# Side-chain edits in a nanobody modelled against Immunity protein 30

A tryptophan, flanked along its helix by asparagines and an arginine, marked the site examined on Immunity protein 30 from Lachnospiraceae. The target sequence may represent one domain of that protein, and the binder was a 114-residue nanobody (VHH). All structures and binding changes described here were computational predictions, not experimental observations.

Target: MKYYKELTAAIISEDFYLTDEIISKIKTEDDSIEYVTMILTFMENNPDIDYGMPGPIVHYVEKYYQSGYEQLLHESVIRKPTVHTLWMFNRVINGSDKPEKEKYLSSLKEISNNIGNVGVIHI

Starting binder: QVQLQESGGGLVQAGGSLRLSCAASGSWVYLPMIGWYRQAPGKQREFVAISWYVGIREAGSVKGRFTISRDNAKNTVYLQMNSLEPEDTAVYYCNVPTMLWVYWGQGTQVTVSA

The two are predicted to dock like this:
Amino acid sequence: MKYYKELTAAIISEDFYLTDEIISKIKTEDDSIEYVTMILTFMENNPDIDYGMPGPIVHYVEKYYQSGYEQLLHESVIRKPTVHTLWMFNRVINGSDKPEKEKYLSSLKEISNNIGNVGVIHI
Amino acid sequence: QVQLQESGGGLVQAGGSLRLSCAASGSWVYLPMIGWYRQAPGKQREFVAISWYVGIREAGSVKGRFTISRDNAKNTVYLQMNSLEPEDTAVYYCNVPTMLWVYWGQGTQVTVSA
Repeated sequence: MKYYKELTAAIISEDFYLTDEIISKIKTEDDSIEYVTMILTFMENNPDIDYGMPGPIVHYVEKYYQSGYEQLLHESVIRKPTVHTLWMFNRVINGSDKPEKEKYLSSLKEISNNIGNVGVIHI
Repeated sequence: QVQLQESGGGLVQAGGSLRLSCAASGSWVYLPMIGWYRQAPGKQREFVAISWYVGIREAGSVKGRFTISRDNAKNTVYLQMNSLEPEDTAVYYCNVPTMLWVYWGQGTQVTVSA
């Protein structure tokens, strides 16, 4: 991944313009689903960073919708849920077909039970 | 297909309260994420509040005055609006964001008189 260090430094700085600029370079020069896996793992380990609502890296990973994103995101929220990746997961669930929607909602119920608070999380 | 019906709008004096409801129909569809937006005349539609399975968020301009809540059994989302100001006058829309589209209701008018 050519832009890994540059992207992570921009994300940490919370500079959305810089992050979007780097994302534009990735899209044209080094576009790969490996960045989706990297971004999700980064979010798991950095839950307190402001990524936006949704922000540039969320827009980038969601470009892989119906191309592997849903499975990677589902695995991420099971592995290490965060408020932000759970928000992203809810967006996927809204548009999912009934069989997948039921599977994802079952996972949300398990996740909520494991974190001990199924109530409202204010962000 | 998802159908959204807002209700509870009306005319209220400044300092008053209203409770809006957004009922989602299509009994085969569970919608964990439903939001509220508003549009004043001549302005762009703006975010008000959103509820999803494990969380909520309110816009800064309404935080502390508006509260979003959800009845999952009825697939209905509520917006409790307190301490209303004339600047809150708008058509209020609920929506369902998905990865491919955003579904909007028809809107309910809220008018706050001075």

Numbering ran sequentially along each chain, without an antibody scheme. Each variant was made from, and compared with, the baseline, meaning the best design up to that point. Edited positions always belonged to the binder, mostly in its recognition loops, CDR1 to CDR3.

## 1. Tryptophan 52 to methionine

The complex bearing tryptophan 52 to methionine, in CDR2, was predicted to be tighter than the starting one. Methionine kept contact with target Trp87 and Asn90 but gave up Ile123. Binder Val54 and Ile56 lost backbone hydrogen bonds to target Ile121, while binder Arg57 reached target Trp87 and hydrogen-bonded to His84. The slimmer, flexible side chain may have let the loop settle against the helix. The edit was carried forward.

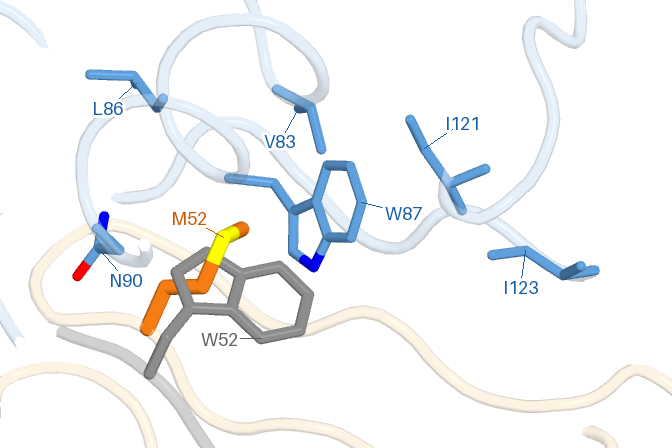
Tryptophan 52 to methionine near target Trp87, Asn90 and Ile123, with the old side chain gray, the new one orange and target residues blue. These views use one predicted model apiece and draw its polar contacts as dashes; some don't hold up in repeat predictions, and the text doesn't count them.

## 2. Methionine 33 to proline, valine 54 to isoleucine

Following methionine 33 to proline and valine 54 to isoleucine, predicted affinity decreased relative to the baseline. Met33, in CDR1, had lain against target Trp87, Asn90 and Arg91, with a backbone hydrogen bond to Asn94. Val54, in CDR2, had met target Leu86 and Ser112. The variant could not be placed reliably, leaving the responsible edit unidentified.

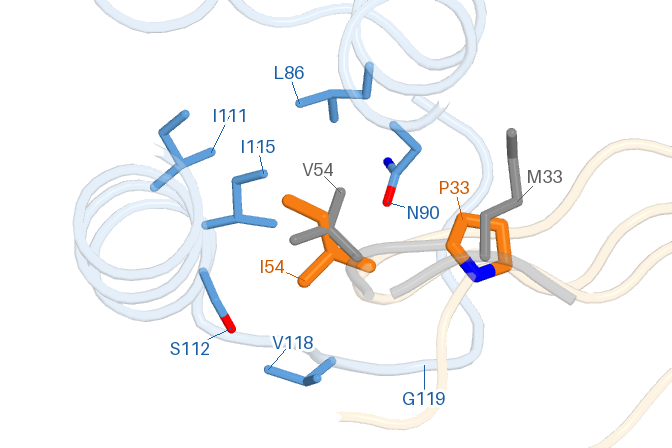
Valine 54 to isoleucine and methionine 33 to proline, with target Leu86, Asn90, Ser112 and Val118.

## 3. Glycine 55 to aspartate, arginine 57 to serine

Here glycine 55 to aspartate with arginine 57 to serine, both in CDR2, lowered predicted binding. Gly55 had only grazed target residues 117 to 119, whereas Arg57 had touched target Met53 and Trp87 and hydrogen-bonded to His84. No dependable arrangement emerged. Serine's short reach or the loss of glycine's flexibility could have contributed.

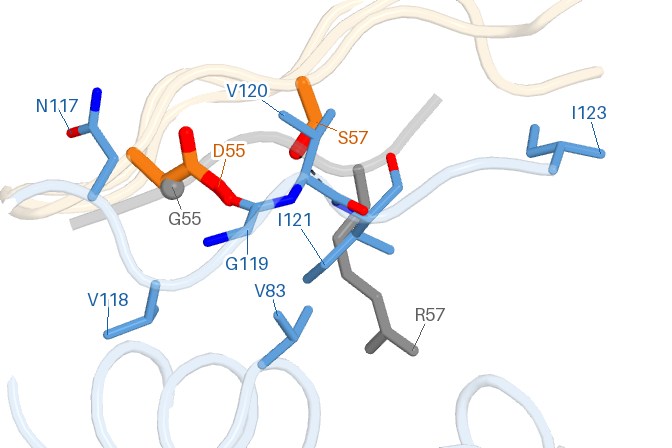
Arginine 57 to serine and glycine 55 to aspartate, with target Val83, Asn117, Val118 and Gly119.

## 4. Proline 97 to glycine, leucine 100 to phenylalanine

Proline 97 to glycine and leucine 100 to phenylalanine, in CDR3, left the modelled hold on the target looser. Position 97 kept its backbone hydrogen bond to target Asn94, and position 100 stayed against target Tyr65. The losses lay elsewhere: binder Pro32 left target Asn90 and Leu105, and binder Ile56 left target Val120. Local contacts did not explain the result.

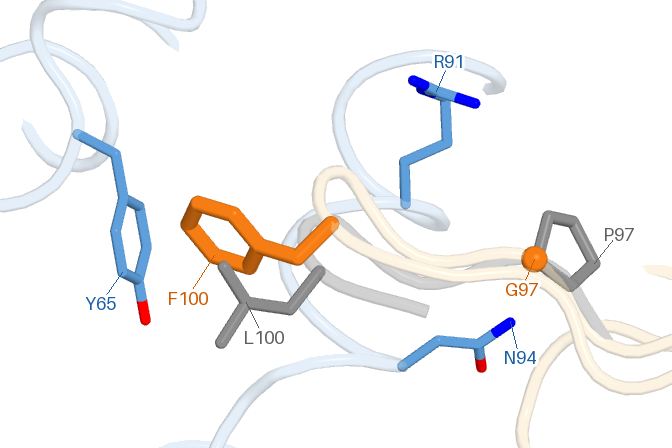
Proline 97 to glycine and leucine 100 to phenylalanine, with target Tyr65, Arg91 and Asn94.

## 5. Methionine 52 to histidine, alanine 59 to lysine

Methionine 52 to histidine with alanine 59 to lysine gave a much weaker predicted binder, with no well-defined complex. In CDR2, Met52 had rested on target Trp87 and Asn90, while Ala59 had brushed target His122 and Ile123. A polar ring may have suited the tryptophan surface poorly, although the lysine could not be excluded as the cause.

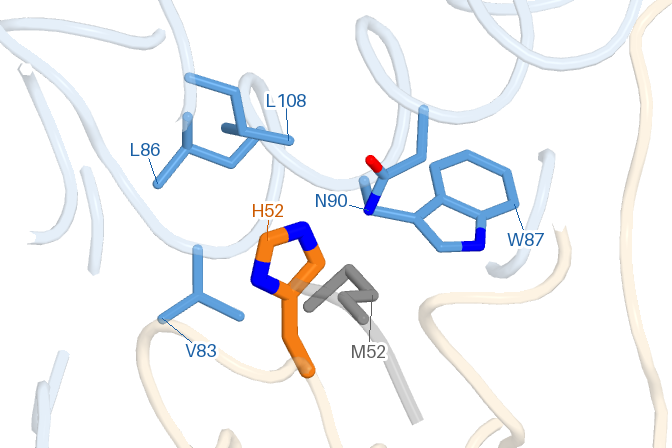
Methionine 52 to histidine, with target Leu86, Trp87 and Asn90.

## 6. Proline 32 to asparagine, isoleucine 56 to valine

The variant with proline 32 to asparagine and isoleucine 56 to valine was expected to be far less able to bind. Pro32, in CDR1, had nestled against target Asn90, Ile93 and Leu105, and Ile56, in CDR2, against target Val120. Both edits reduced hydrophobic surface, a possible cause, but the uncertain placement prevented a check.

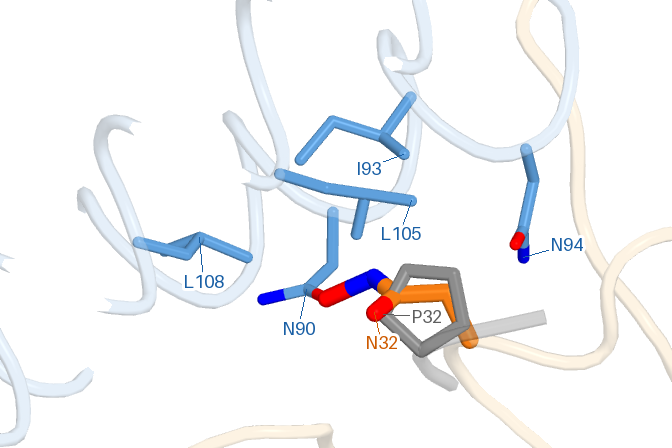
Proline 32 to asparagine, with target Asn90, Ile93 and Leu105.

## 7. Tyrosine 30 to valine, tyrosine 53 to isoleucine

With tyrosine 30 to valine in CDR1 and tyrosine 53 to isoleucine in CDR2, the modelled complex was likely looser. Val30 retained target Leu105 and added a backbone hydrogen bond to Lys101. Ile53 kept target Leu108 but lost Lys109 and the backbone bond to Asn90, perhaps because it covered less of the helix than tyrosine. Binder Arg57 also lost its bond to target His84.

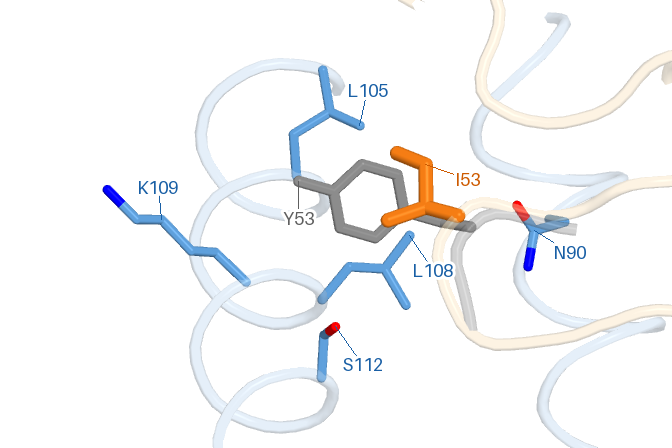
Tyrosine 53 to isoleucine, with target Asn90, Leu108 and Lys109.

## 8. Threonine 98 to serine

After threonine 98 to serine, in CDR3, computed affinity was roughly maintained. Serine stayed on target Asn94 but no longer reached Gly95, and binder Met99 gained a main-chain hydrogen bond with target Arg91. Threonine's methyl group thus appeared dispensable, but the baseline stayed unchanged.

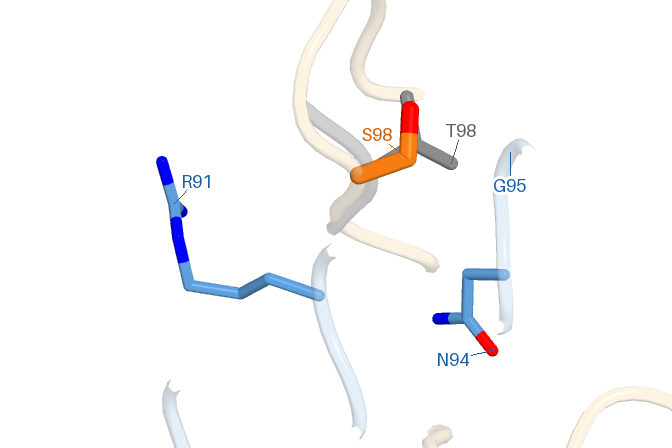
Threonine 98 to serine, with target Arg91, Asn94 and Gly95.

## 9. Proline 32 to tyrosine

Here proline 32 to tyrosine sharply lowered predicted binding, and the binder's position became uncertain. In this baseline, the large ring may not have fitted where compact proline had met target Asn90, Ile93 and Leu105.

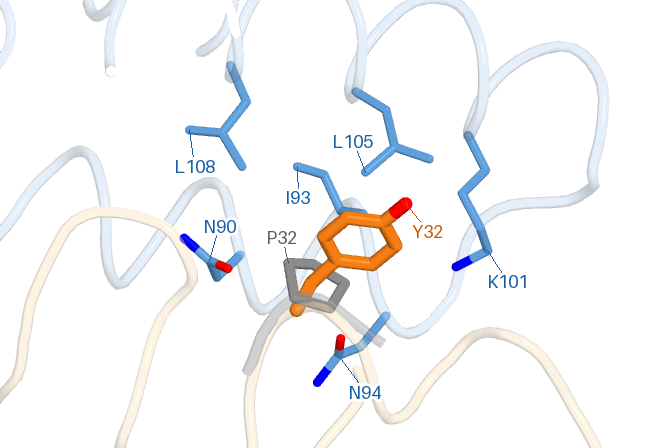
Proline 32 to tyrosine, with target Asn90, Ile93 and Leu105.

## 10. Threonine 98 to leucine, leucine 100 to methionine

Threonine 98 to leucine and leucine 100 to methionine left the predicted grip looser, without a trustworthy binding geometry. Thr98 had adjoined target Asn94 and Gly95, and Leu100 target Tyr65. Since serine had been tolerated, position 98 may have preferred a small polar residue, though the two edits were not separated.

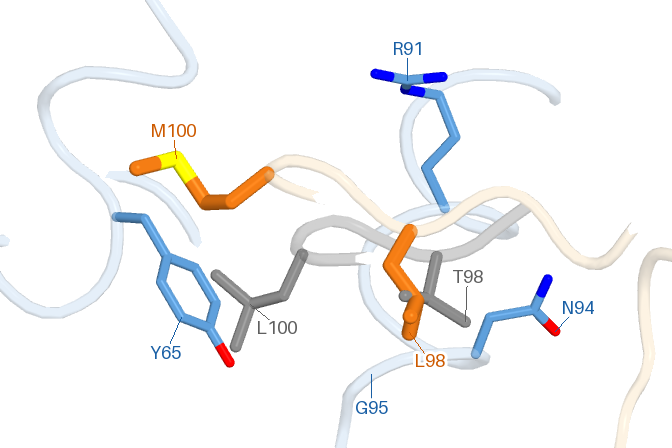
Threonine 98 to leucine and leucine 100 to methionine, with target Tyr65, Asn94 and Gly95.

## 11. Proline 32 to leucine, tyrosine 53 to arginine

Proline 32 to leucine with tyrosine 53 to arginine made the nanobody a much weaker binder in the model, and no reliable complex was obtained. Leucine added bulk where proline had met target Ile93 and Leu105. Arginine brought positive charge where tyrosine had covered target Leu108 and Lys109. Either could have been unfavorable.

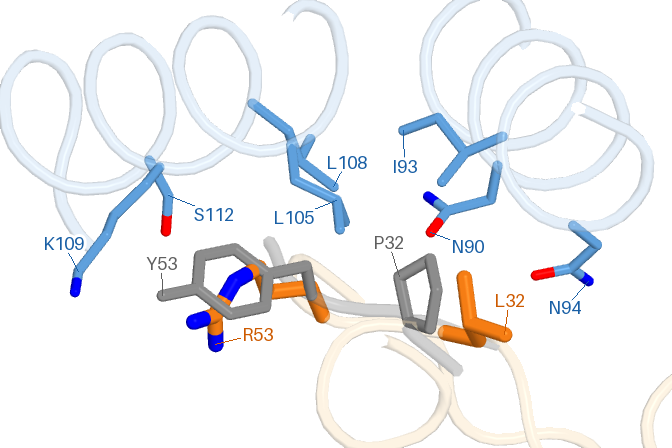
Proline 32 to leucine and tyrosine 53 to arginine, with target Ile93, Leu105, Leu108 and Lys109.

## 12. Tyrosine 53 to histidine, methionine 99 to phenylalanine

The variant with tyrosine 53 to histidine and methionine 99 to phenylalanine was predicted to be far less able to bind, and its placement was unresolved. Met99, in CDR3, had fitted among target Glu62, Tyr65, Tyr69, Arg91 and Val92, where a rigid ring may have been too bulky. Histidine also offered target Leu108 less hydrophobic surface than tyrosine had.

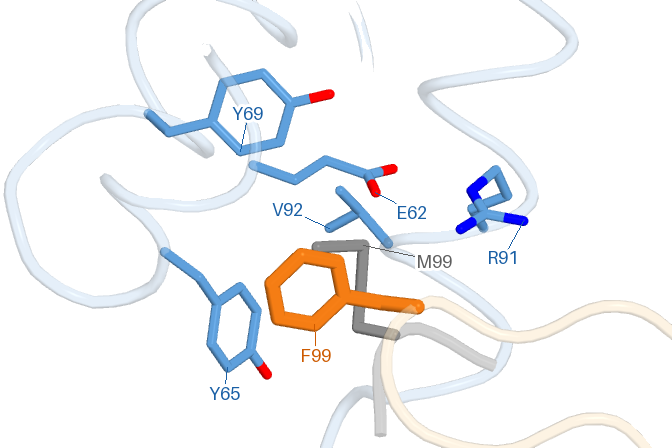
Methionine 99 to phenylalanine, with target Glu62, Tyr65, Tyr69, Arg91 and Val92.

## 13. Methionine 33 to proline

The complex bearing methionine 33 to proline alone was predicted to be far looser, and could not be modelled with confidence. Proline restricts the backbone and lacks an amide hydrogen, so it may have distorted CDR1 beside target Trp87, Asn90 and Asn94. This edit could by itself have accounted for the decline in variant 2.

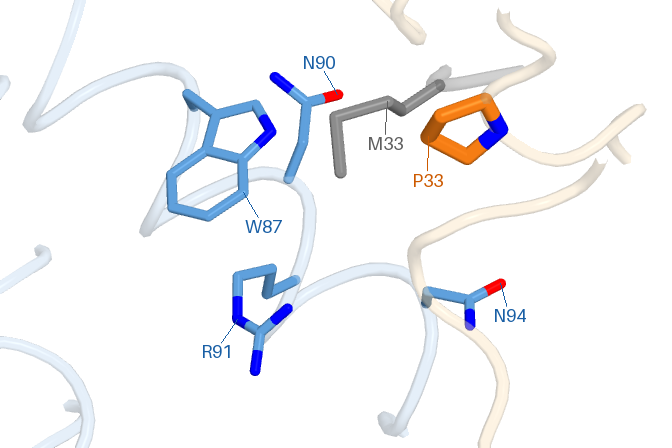
Methionine 33 to proline, with target Trp87, Asn90, Arg91 and Asn94.

## 14. Proline 32 to tyrosine, threonine 98 to serine, methionine 99 to valine

Following proline 32 to tyrosine, threonine 98 to serine and methionine 99 to valine, predicted affinity increased. Tyr32 gave up proline's contacts and only skimmed target Asn94 and Lys101. Ser98 formed a backbone hydrogen bond to target Arg91, and Val99 kept methionine's partners except target Tyr69. Binder Trp101 arrived on target Asn94 and Gly95.

Alone, the tyrosine had been strongly unfavorable and the serine neutral. The smaller CDR3 residues may have allowed a shift that accommodated the ring, but valine was never tested singly. All three edits entered the baseline.

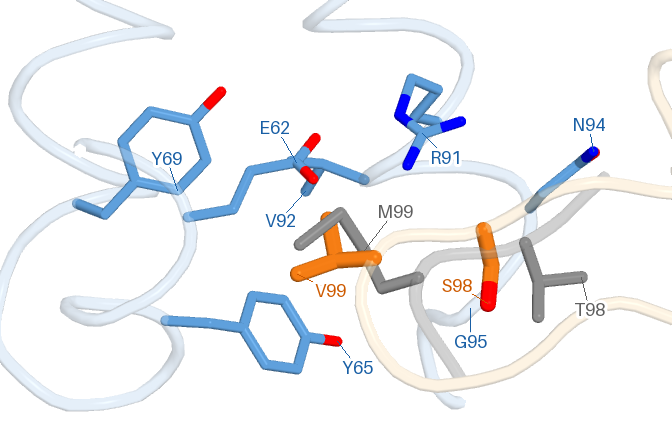
Methionine 99 to valine and threonine 98 to serine, with target Glu62, Tyr65, Arg91, Val92 and Asn94.

## 15. Valine 54 to isoleucine, proline 97 to serine

Here valine 54 to isoleucine with proline 97 to serine raised predicted binding. In this baseline Val54 had touched target Leu108 and Ser112; the longer Ile54 met Leu86, Ser112 and Val118, pairing with the Val118 backbone. Ser97 kept the backbone bond to target Asn94 and added a hydrogen bond to Arg91, which proline's side chain could not make. Binder Met33 and Tyr53 lost backbone bonds, while framework Gln44 gained a hydrogen bond to target Tyr17. Either edit may have helped, and both were kept.

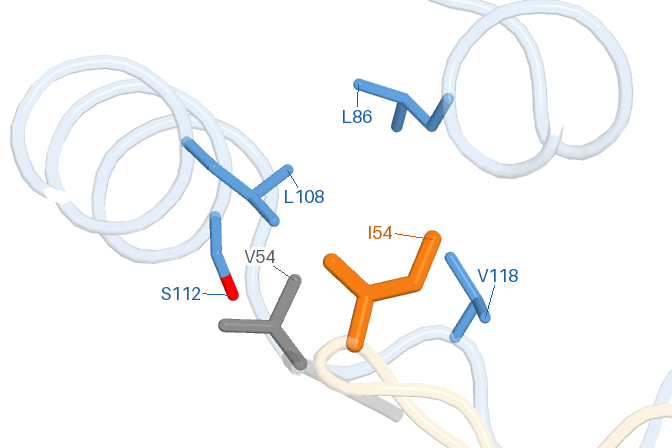
Valine 54 to isoleucine, with target Leu86, Leu108, Ser112 and Val118.

## 16. Methionine 33 to aspartate, valine 102 to glutamate

Methionine 33 to aspartate and valine 102 to glutamate left the modelled hold tighter. Asp33 stayed against target Trp87 and replaced simple contact with Asn90 by a hydrogen bond, as suits a carboxylate facing an amide. Binder Leu31 gained backbone bonds to target Asn90 and Asn94, while binder Ile54 released target Val118. Position 102, in CDR3, had no persistent target contact before or after, so the contacts pointed to the aspartate without isolating it. Both edits were retained.

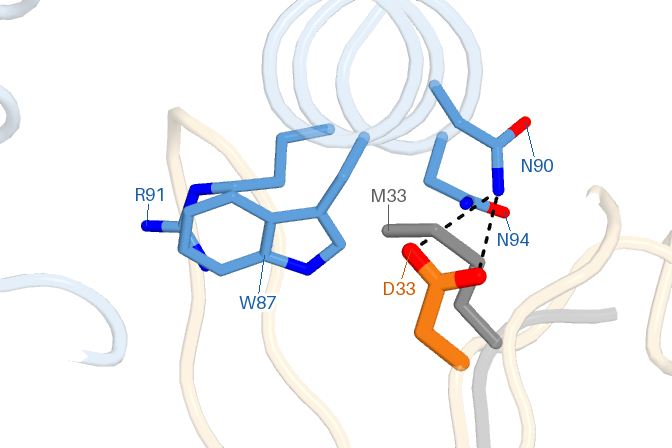
Methionine 33 to aspartate, with target Trp87, Asn90, Arg91 and Asn94.

## The best design and the preferences of the site

Variant 16, which accumulated the edits of variants 1, 14 and 15, was the best overall. It was predicted to bind far better than the starting nanobody, through a confidently modelled interface.

Final binder: QVQLQESGGGLVQAGGSLRLSCAASGSWVYLYDIGWYRQAPGKQREFVAISMYIGIREAGSVKGRFTISRDNAKNTVYLQMNSLEPEDTAVYYCNVSSVLWEYWGQGTQVTVSA

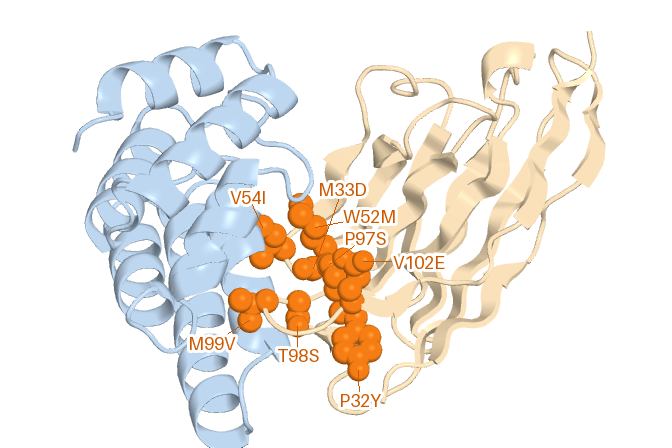
The whole final complex, with the target pale blue, the binder pale orange and side chains that differ from the start as orange spheres.

The predictions favored hydrogen bonding along the target helix bearing Asn90, Arg91 and Asn94. The binder supplied this through small polar side chains (Asp33, Ser97) and the backbones of Leu31, Ser98 and Val99.

Around that polar core, they favored hydrophobic side chains of moderate size: binder Met52 on target Trp87, Ile54 among target Val83, Leu86 and Leu108, Val99 between target Tyr65 and Val92, and Leu100 on target Tyr65. Binder Tyr53 covered target Leu105 and Leu108, while the long, charged Arg57 bonded to target His84 and formed a salt bridge with Asp50. Every variant that replaced either fared worse, though always alongside a second edit.

Proline at binder position 33 was the clearest choice to avoid. Histidine at 52, leucine at 98 and phenylalanine at 99 were suspect, but were tested only in pairs. Replacing Pro32 was disfavored except when tyrosine came with smaller residues at 98 and 99, so that position was best judged together with CDR3.